The starting design was a 68-residue minibinder, a β-sheet followed by a helix, set against S-methyl-5-thioribose-1-phosphate isomerase. Every structure and binding outcome here came from prediction, not measurement.

The target sequence: MKTGAVQWVIVGADRICANGDTANKIGTYQLAIAARHHGVRFMVVAPSSTVDMETVDGSQIEIEQRDPGELYGVGGTRTVAEGIAAWNPVFDVTPGELIDAIVTERGVILIPTVASMRAAFGG

The starting binder: GYYKSKYGILIVYDNDPDSPTVIHDEDDSYRWYLDKKTEAVYLYDHKTDKDKKIADNAYDFVKKYALQ

Modelled complex:
Amino acid sequence: MKTGAVQWVIVGADRICANGDTANKIGTYQLAIAARHHGVRFMVVAPSSTVDMETVDGSQIEIEQRDPGELYGVGGTRTVAEGIAAWNPVFDVTPGELIDAIVTERGVILIPTVASMRAAFGG
Amino acid sequence: GYYKSKYGILIVYDNDPDSPTVIHDEDDSYRWYLDKKTEAVYLYDHKTDKDKKIADNAYDFVKKYALQ
């Protein structure tokens, strides 16, 4: 990513939270960190249906991936060893603070925050 | 995979060398993709089964939507 020639990185998204935190394929978060470190802008492009205003931040997504058995509502607490062995993330989460723009068919959010996301998608 | 345009835009896509560079695809919504040959950016609408060119290249796409 080093060079003055790279100005933007463009990625997709599987789910965008109400605060702009973005779940995407494994490796996206590492790329966002690298982009910020090298002064390269980071853009997410996805349909507006990818935006989930019911999910307040990316920590909700991380909880879902860490404990897939929690959806049963049975047993509740799992052992640390089982939880570690069962944790197999399909996505990683990039904090909205590392994202310079979100582009959907509805328009552009140039700095995703709770306020700007709500203005675009919450009403 | 990665696609680096000659205009300084790096696009991250699924690792399928024979496909267009698919940025995102949602079954009941839209597919955003870049044609590797022309570098044009398209929006495919799954409901209408129609493509729409939204930019002539990745730089024009970014310029139109992020540098305003």

The binder's second strand lay alongside a target strand, with backbone hydrogen bonds running from its Gly8, Leu10 and Val12 to the target's Gln7, Trp8 and Ile10. Its helix laid Phe61, Val62, Tyr65 and Ala66 over a hydrophobic patch formed by target Trp8, Ile10, Met43, Val45, Val103 and Val108. Binder His24, Ser29, Tyr30 and Trp32 gathered around target Ala46, Pro47 and Glu105. Each round began from the best design so far, which we'll call the parent.

## Round 1: position 23

Affinity after mutating isoleucine 23 to arginine was predicted to stand below the parent's. From the third strand, isoleucine had rested against target Ile10; with arginine, the binder could not be placed reliably. A charged group probably suited that greasy neighbor poorly.

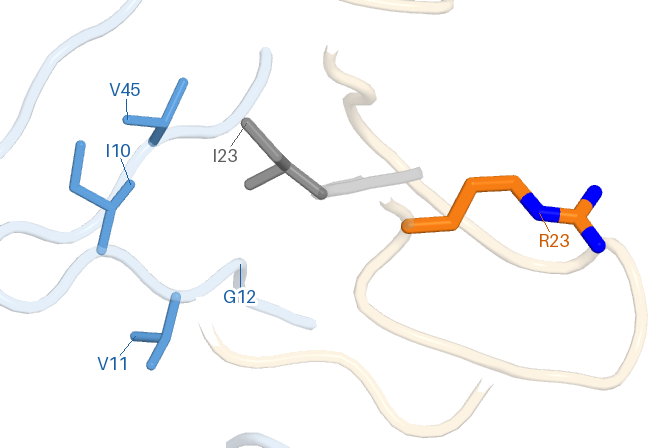
Isoleucine 23 to arginine near target Ile10 and Val45, with the old side chain gray, the new one orange and target residues blue. Only one of the repeated predictions is pictured each time, with dashes for its possible hydrogen bonds; only those that persist from model to model count as bonds in the text.

## Round 2: positions 65 and 67

Following tyrosine 65 to tryptophan and leucine 67 to phenylalanine, the binder was expected to bind far less tightly. On the helix, Tyr65 had covered target Val103 and Val108, while Leu67 only grazed target Trp8. No convincing complex emerged, and either larger side chain could have been responsible.

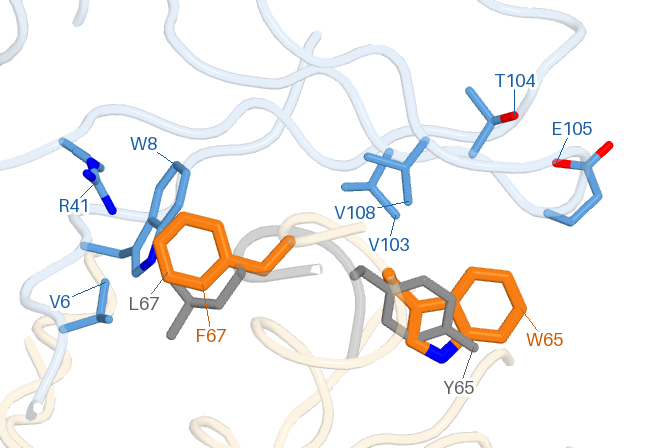
Tyrosine 65 to tryptophan and leucine 67 to phenylalanine, with target Trp8, Val103 and Val108.

## Round 3: position 10

Per the model, binding after leucine 10 to phenylalanine moved sharply downward from the parent. Leucine had sat in the middle of the strand pairing, touching target Val9. The variant had no dependable placement, perhaps because a rigid ring could not fit while the backbones stayed paired.

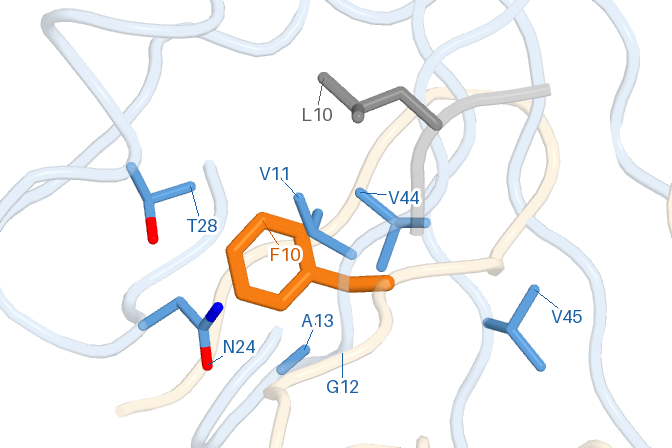
Leucine 10 to phenylalanine, overlaid on the parent's pose, near target Val11, Asn24 and Thr28.

## Round 4: positions 9, 10 and 26

As a result of isoleucine 9 to leucine, leucine 10 to glutamine and glutamate 26 to arginine, much predicted affinity was lost. Ile9 and Leu10 had covered target Trp8 through Ile10, while Glu26 was peripheral. The binding mode became uncertain. Polar glutamine in a hydrophobic seam was a plausible cause, though never tested alone.

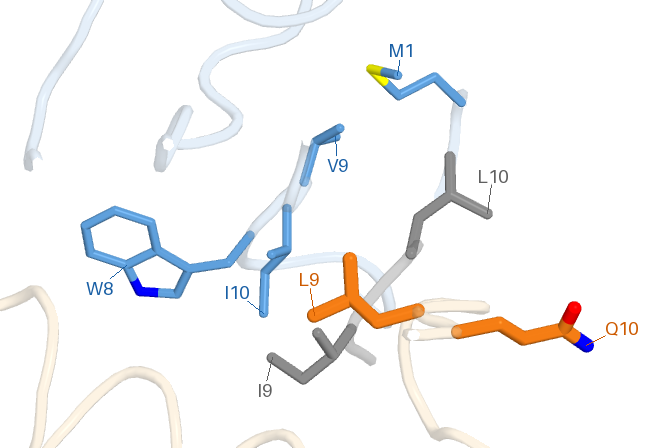
Leucine 10 to glutamine and isoleucine 9 to leucine, overlaid on the parent's pose, with target Trp8, Val9 and Ile10.

## Round 5: positions 24 and 30

The next mutations were histidine 24 to glutamine and tyrosine 30 to methionine. The predicted outcome was essentially no change, so the parent stayed. Glutamine preserved histidine's hydrogen bond to the backbone of target Ala13. Methionine gave up tyrosine's contacts with target Pro47 and Glu105, but binder Glu26 settled against that proline, possibly compensating.

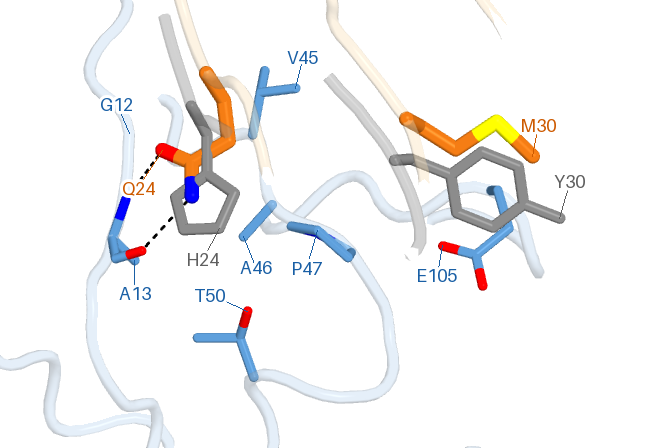
Histidine 24 to glutamine and tyrosine 30 to methionine, with target Ala13, Pro47 and Glu105.

## Round 6: positions 4 and 10

Computed affinity after lysine 4 to histidine and leucine 10 to methionine stood far above the parent's. Methionine kept the strand pairing and the contact with target Val9, and also reached Leu31 on a target helix. Its flexible, unbranched chain may have fitted where phenylalanine could not. His4 made no lasting contact, although its contribution could not be separated. At target Lys25, binder Asp14 took over from Tyr13. Both mutations were carried forward.

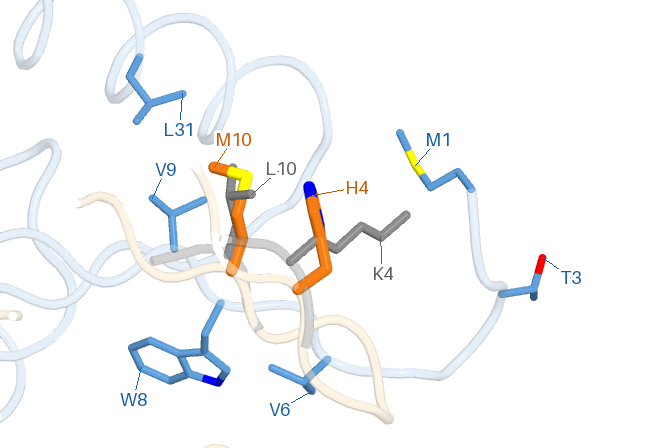
Leucine 10 to methionine and lysine 4 to histidine, with target Val6, Val9 and Leu31.

## Round 7: position 24

Following histidine 24 to phenylalanine, the binder was predicted to bind more tightly, and it became the parent. Histidine had hydrogen-bonded to the backbone of target Ala13; phenylalanine instead lay against target Ile10 and Val45, while binder Asp25 picked up the Ala13 bond. The third strand apparently gained hydrophobic packing without sacrificing its polar anchor.

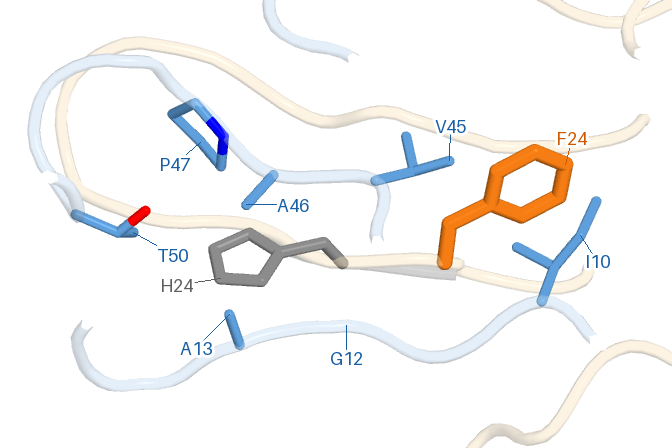
Histidine 24 to phenylalanine, with target Ile10, Ala13 and Val45.

## Round 8: positions 9, 25 and 65

Modelled binding moved steeply downward after isoleucine 9 to asparagine, aspartate 25 to isoleucine and tyrosine 65 to aspartate. No reliable complex remained. Polar groups replaced side chains that had covered target Trp8, Ile10, Val103 and Val108, and isoleucine displaced the aspartate bonded to target Ala13. Any of these could have hurt.

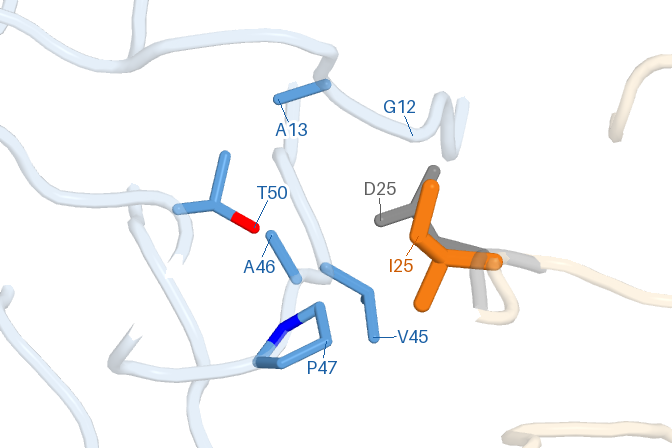
Aspartate 25 to isoleucine, with target Gly12, Ala13 and Pro47.

## Round 9: positions 14, 65 and 68

With aspartate 14 to serine, tyrosine 65 to phenylalanine and glutamine 68 to methionine, predicted affinity was neither gained nor lost, and the parent stayed. A hydrogen bond replaced the salt bridge from position 14 to target Lys25. Phe65 still covered target Val103 and Val108, suggesting that tyrosine's hydroxyl was dispensable. The terminal Met68 found no steady partner.

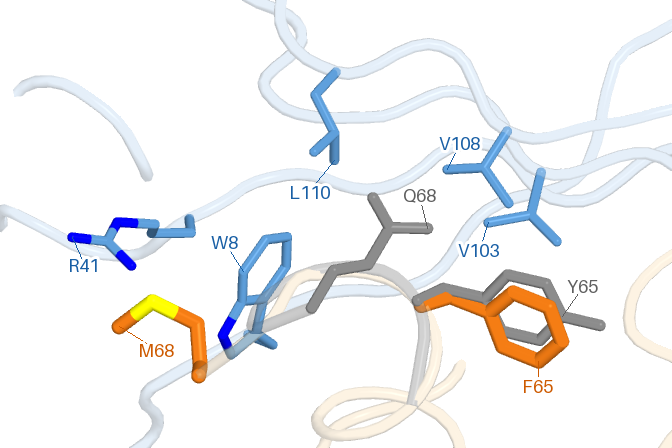
Tyrosine 65 to phenylalanine and glutamine 68 to methionine, with target Val103, Val108 and Leu110.

## Round 10: positions 11, 26 and 30

Three mutations came together: isoleucine 11 to valine, glutamate 26 to aspartate and tyrosine 30 to tryptophan. The computed outcome was a large decline. Val11 still touched target Ile10, and Asp26 and Trp30 added hydrogen bonds to target Ser49 and Glu105, respectively. However, binder Phe24 left target Ile10, and Asp25 lost its bond to target Ala13. The new contacts may have displaced more valuable ones.

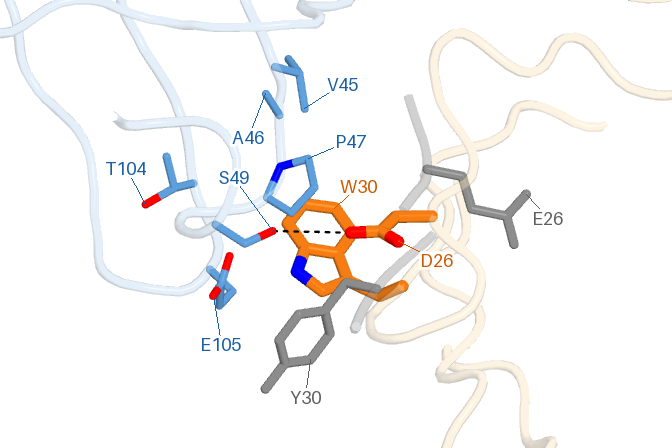
Tyrosine 30 to tryptophan and glutamate 26 to aspartate, with target Pro47, Ser49 and Glu105.

## Round 11: positions 14, 24 and 25

Predicted affinity after aspartate 14 to glutamate, phenylalanine 24 to histidine and aspartate 25 to glutamine stood far below the parent's. Glu14 kept the salt bridge to target Lys25. His24 bonded to the backbone of target Val45 but abandoned Ile10, and Gln25 merely brushed target Gly12. Dismantling the Phe24 and Asp25 arrangement seemed the likeliest cost.

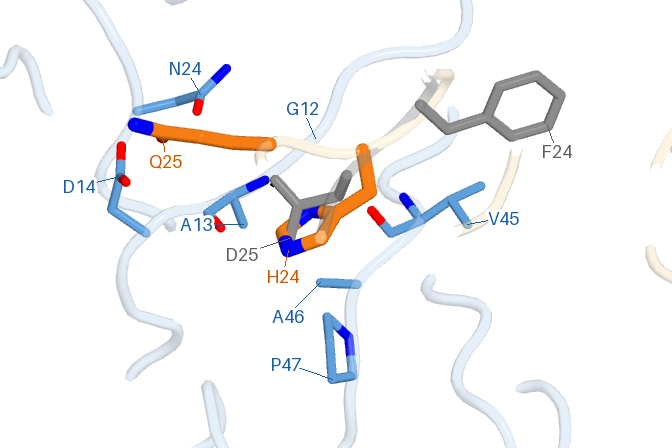
Phenylalanine 24 to histidine and aspartate 25 to glutamine, with target Gly12, Ala13 and Val45.

## Round 12: position 61

Following phenylalanine 61 to asparagine, the binder was expected to hold the target far less tightly. The ring had reached from the helix to target Ile10, Met43, Val45 and Val103, and without it no trustworthy placement appeared. A small polar amide presumably could not cover that hydrophobic surface.

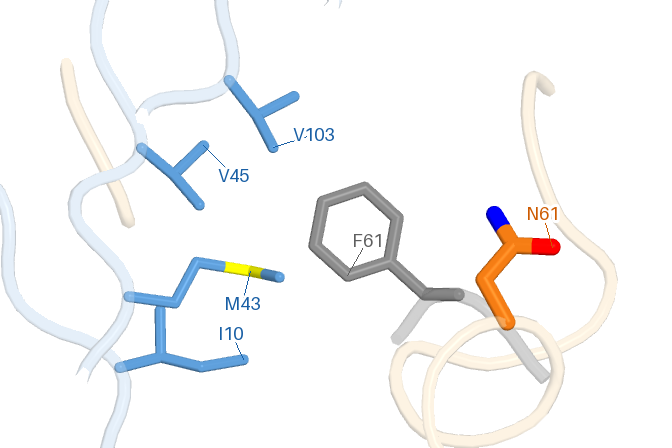
Phenylalanine 61 to asparagine, overlaid on the parent's pose, with target Ile10, Met43, Val45 and Val103.

## Round 13: positions 7, 11 and 66

Per the model, binding after tyrosine 7 to histidine, isoleucine 11 to valine and alanine 66 to valine moved upward, and all three were kept. His7, in a loop, just grazed target Gln7, and Val11 stayed on target Ile10. Val66 may have covered target Trp8 more fully than alanine had. Yet binder Phe61 lost target Met43 and Val103, so the contacts did not clearly explain the gain.

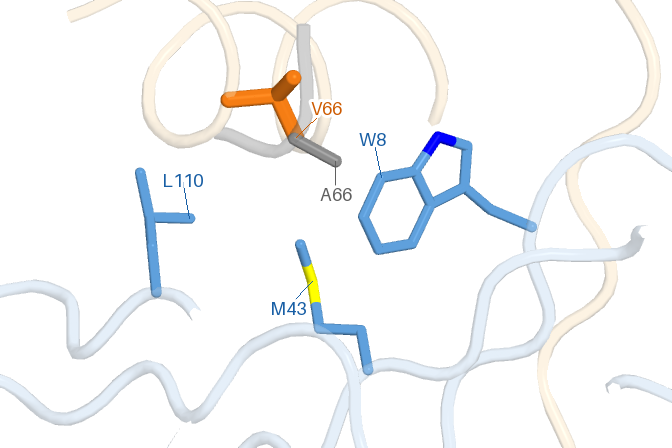
Alanine 66 to valine, with target Trp8, Met43 and Leu110.

## Round 14: positions 14 and 28

As a result of aspartate 14 to asparagine and aspartate 28 to serine, a great deal of computed affinity was lost. Both sat in loops, but position 28 had no regular target contact before or after. Neutral Asn14 lost the salt bridge to target Lys25 and, unlike the earlier serine, offered no replacement bond. That probably mattered, though contacts with target Val11, Pro47 and Ser49 also slipped.

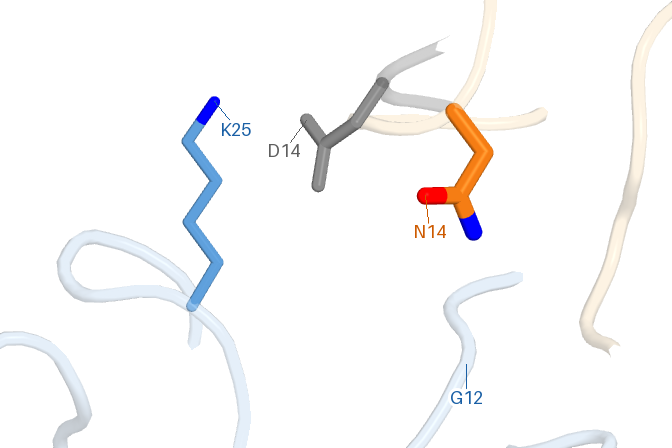
Aspartate 14 to asparagine, with target Gly12 and Lys25.

## Round 15: positions 11, 25 and 31

The binder then received valine 11 to isoleucine, aspartate 25 to asparagine and arginine 31 to methionine. The predicted outcome was a decline. Ile11 and Asn25 kept their predecessors' contacts, Asn25 adding a bond to the backbone of target Val45, and position 31 stayed off the interface. Binder Trp32 lost target Val103 and its bond to Ala46, a possible cause traceable to no single mutation.

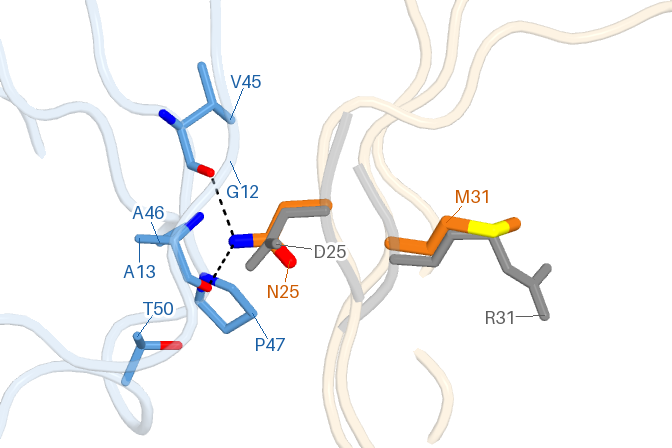
Aspartate 25 to asparagine and arginine 31 to methionine, with target Ala13, Val45 and Ala46.

## Round 16: position 62

Modelled affinity after valine 62 to leucine stood far below the parent's. Valine had nestled among target Trp8, Ile10 and Met43, whereas leucine reached only Trp8. Binder Phe61 shifted off target Ile10, and Tyr65 off target Val103, suggesting that the longer side chain changed how the helix sat.

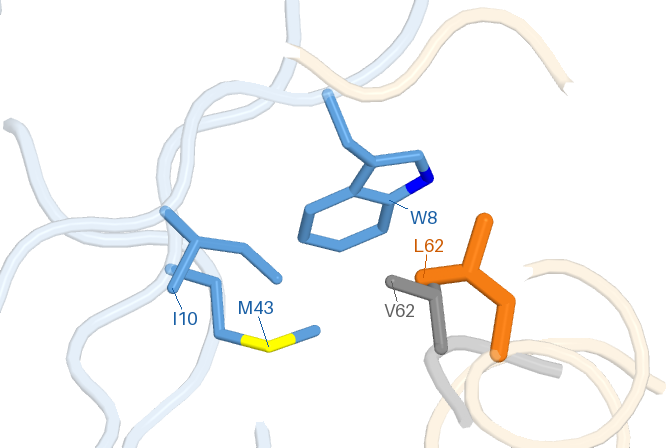
Valine 62 to leucine, with target Trp8, Ile10 and Met43.

## Round 17: position 62

Following valine 62 to tryptophan, the binder was predicted to bind much less tightly. Like leucine, tryptophan kept target Trp8 but lost Ile10 and Met43, and binder Tyr65 again left target Val103. Both replacements were hydrophobic, so the limit here was probably space.

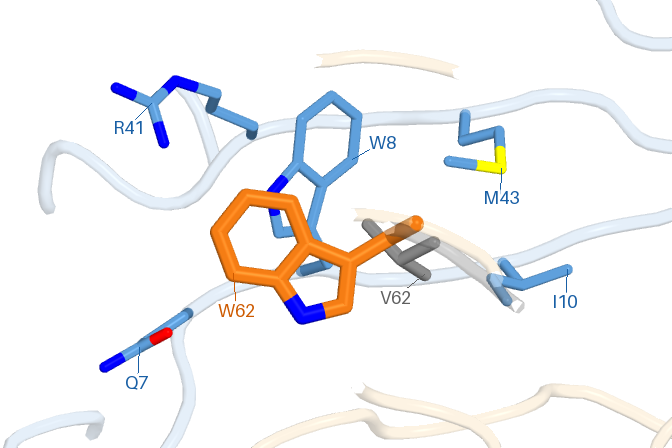
Valine 62 to tryptophan, with target Trp8, Ile10 and Met43.

## Round 18: positions 9, 27 and 61

Computed binding moved downward after isoleucine 9 to valine, aspartate 27 to phenylalanine and phenylalanine 61 to leucine. Val9 retained its partners. In its loop, Phe27 traded a hydrogen bond to target Ser49 for packing against Ser49 and Thr50. Leu61 scarcely reached target Ile10 and Val45, which the ring had covered. Either loss could have contributed.

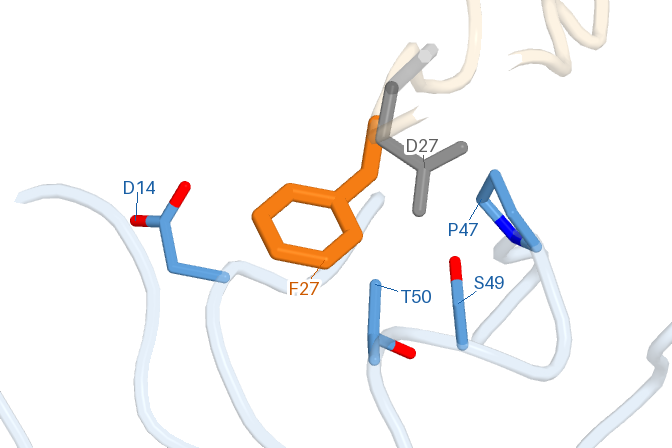
Aspartate 27 to phenylalanine, with target Pro47, Ser49 and Thr50.

## Round 19: positions 25 and 65

With aspartate 25 to valine and tyrosine 65 to histidine, predicted affinity was neither gained nor lost, and the parent stayed. Val25 gave up the bond to target Ala13 but added packing against target Val45, perhaps an even trade. His65 kept a ring against target Val103 and Val108.

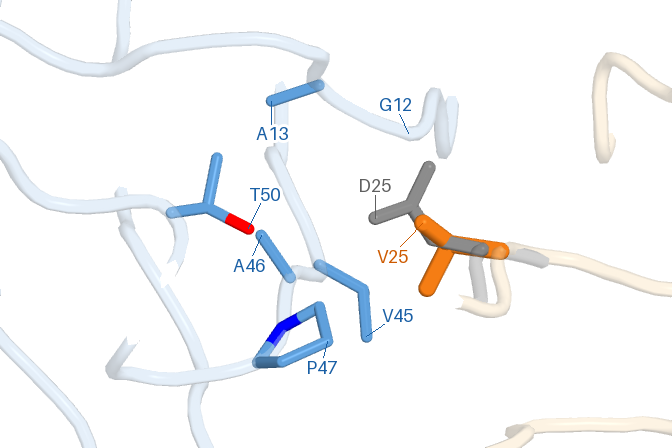
Aspartate 25 to valine, with target Ala13, Val45 and Pro47.

## The design and its lessons

The best design came from round 13: GYYHSKHGIMVVYDNDPDSPTVIFDEDDSYRWYLDKKTEAVYLYDHKTDKDKKIADNAYDFVKKYVLQ

It carried His4, His7, Met10, Val11, Phe24 and Val66, and was predicted to bind far better than the start, with a confidently modelled interface.

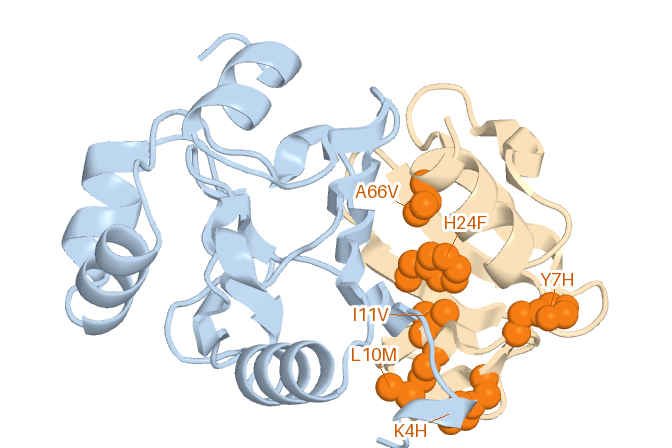
The final complex, with the target pale blue, the binder pale orange and side chains that differ from the start as orange spheres.

So what did this target want? The predictions favored a binder strand, residues 8 to 12, paired with the target's backbone and carrying hydrophobic side chains. At position 10, flexible methionine accompanied the largest gain, although its contact with target Leu31 came and went, while phenylalanine fared badly.

Over the hydrophobic patch, they favored phenylalanine at binder positions 24 and 61, compact valine at 62, a small hydrophobic residue at 66 and a single ring at 65. Binder Trp32 made broad contact but was never varied. At the rim, they favored a residue at 14 able to bond with target Lys25, and one at 25 that fitted closely against target Gly12, Ala46 and Pro47, as aspartate did.

They disfavored arginine at binder position 23, asparagine at 61, extra bulk at 62, and new hydrogen bonds that came at the expense of established packing.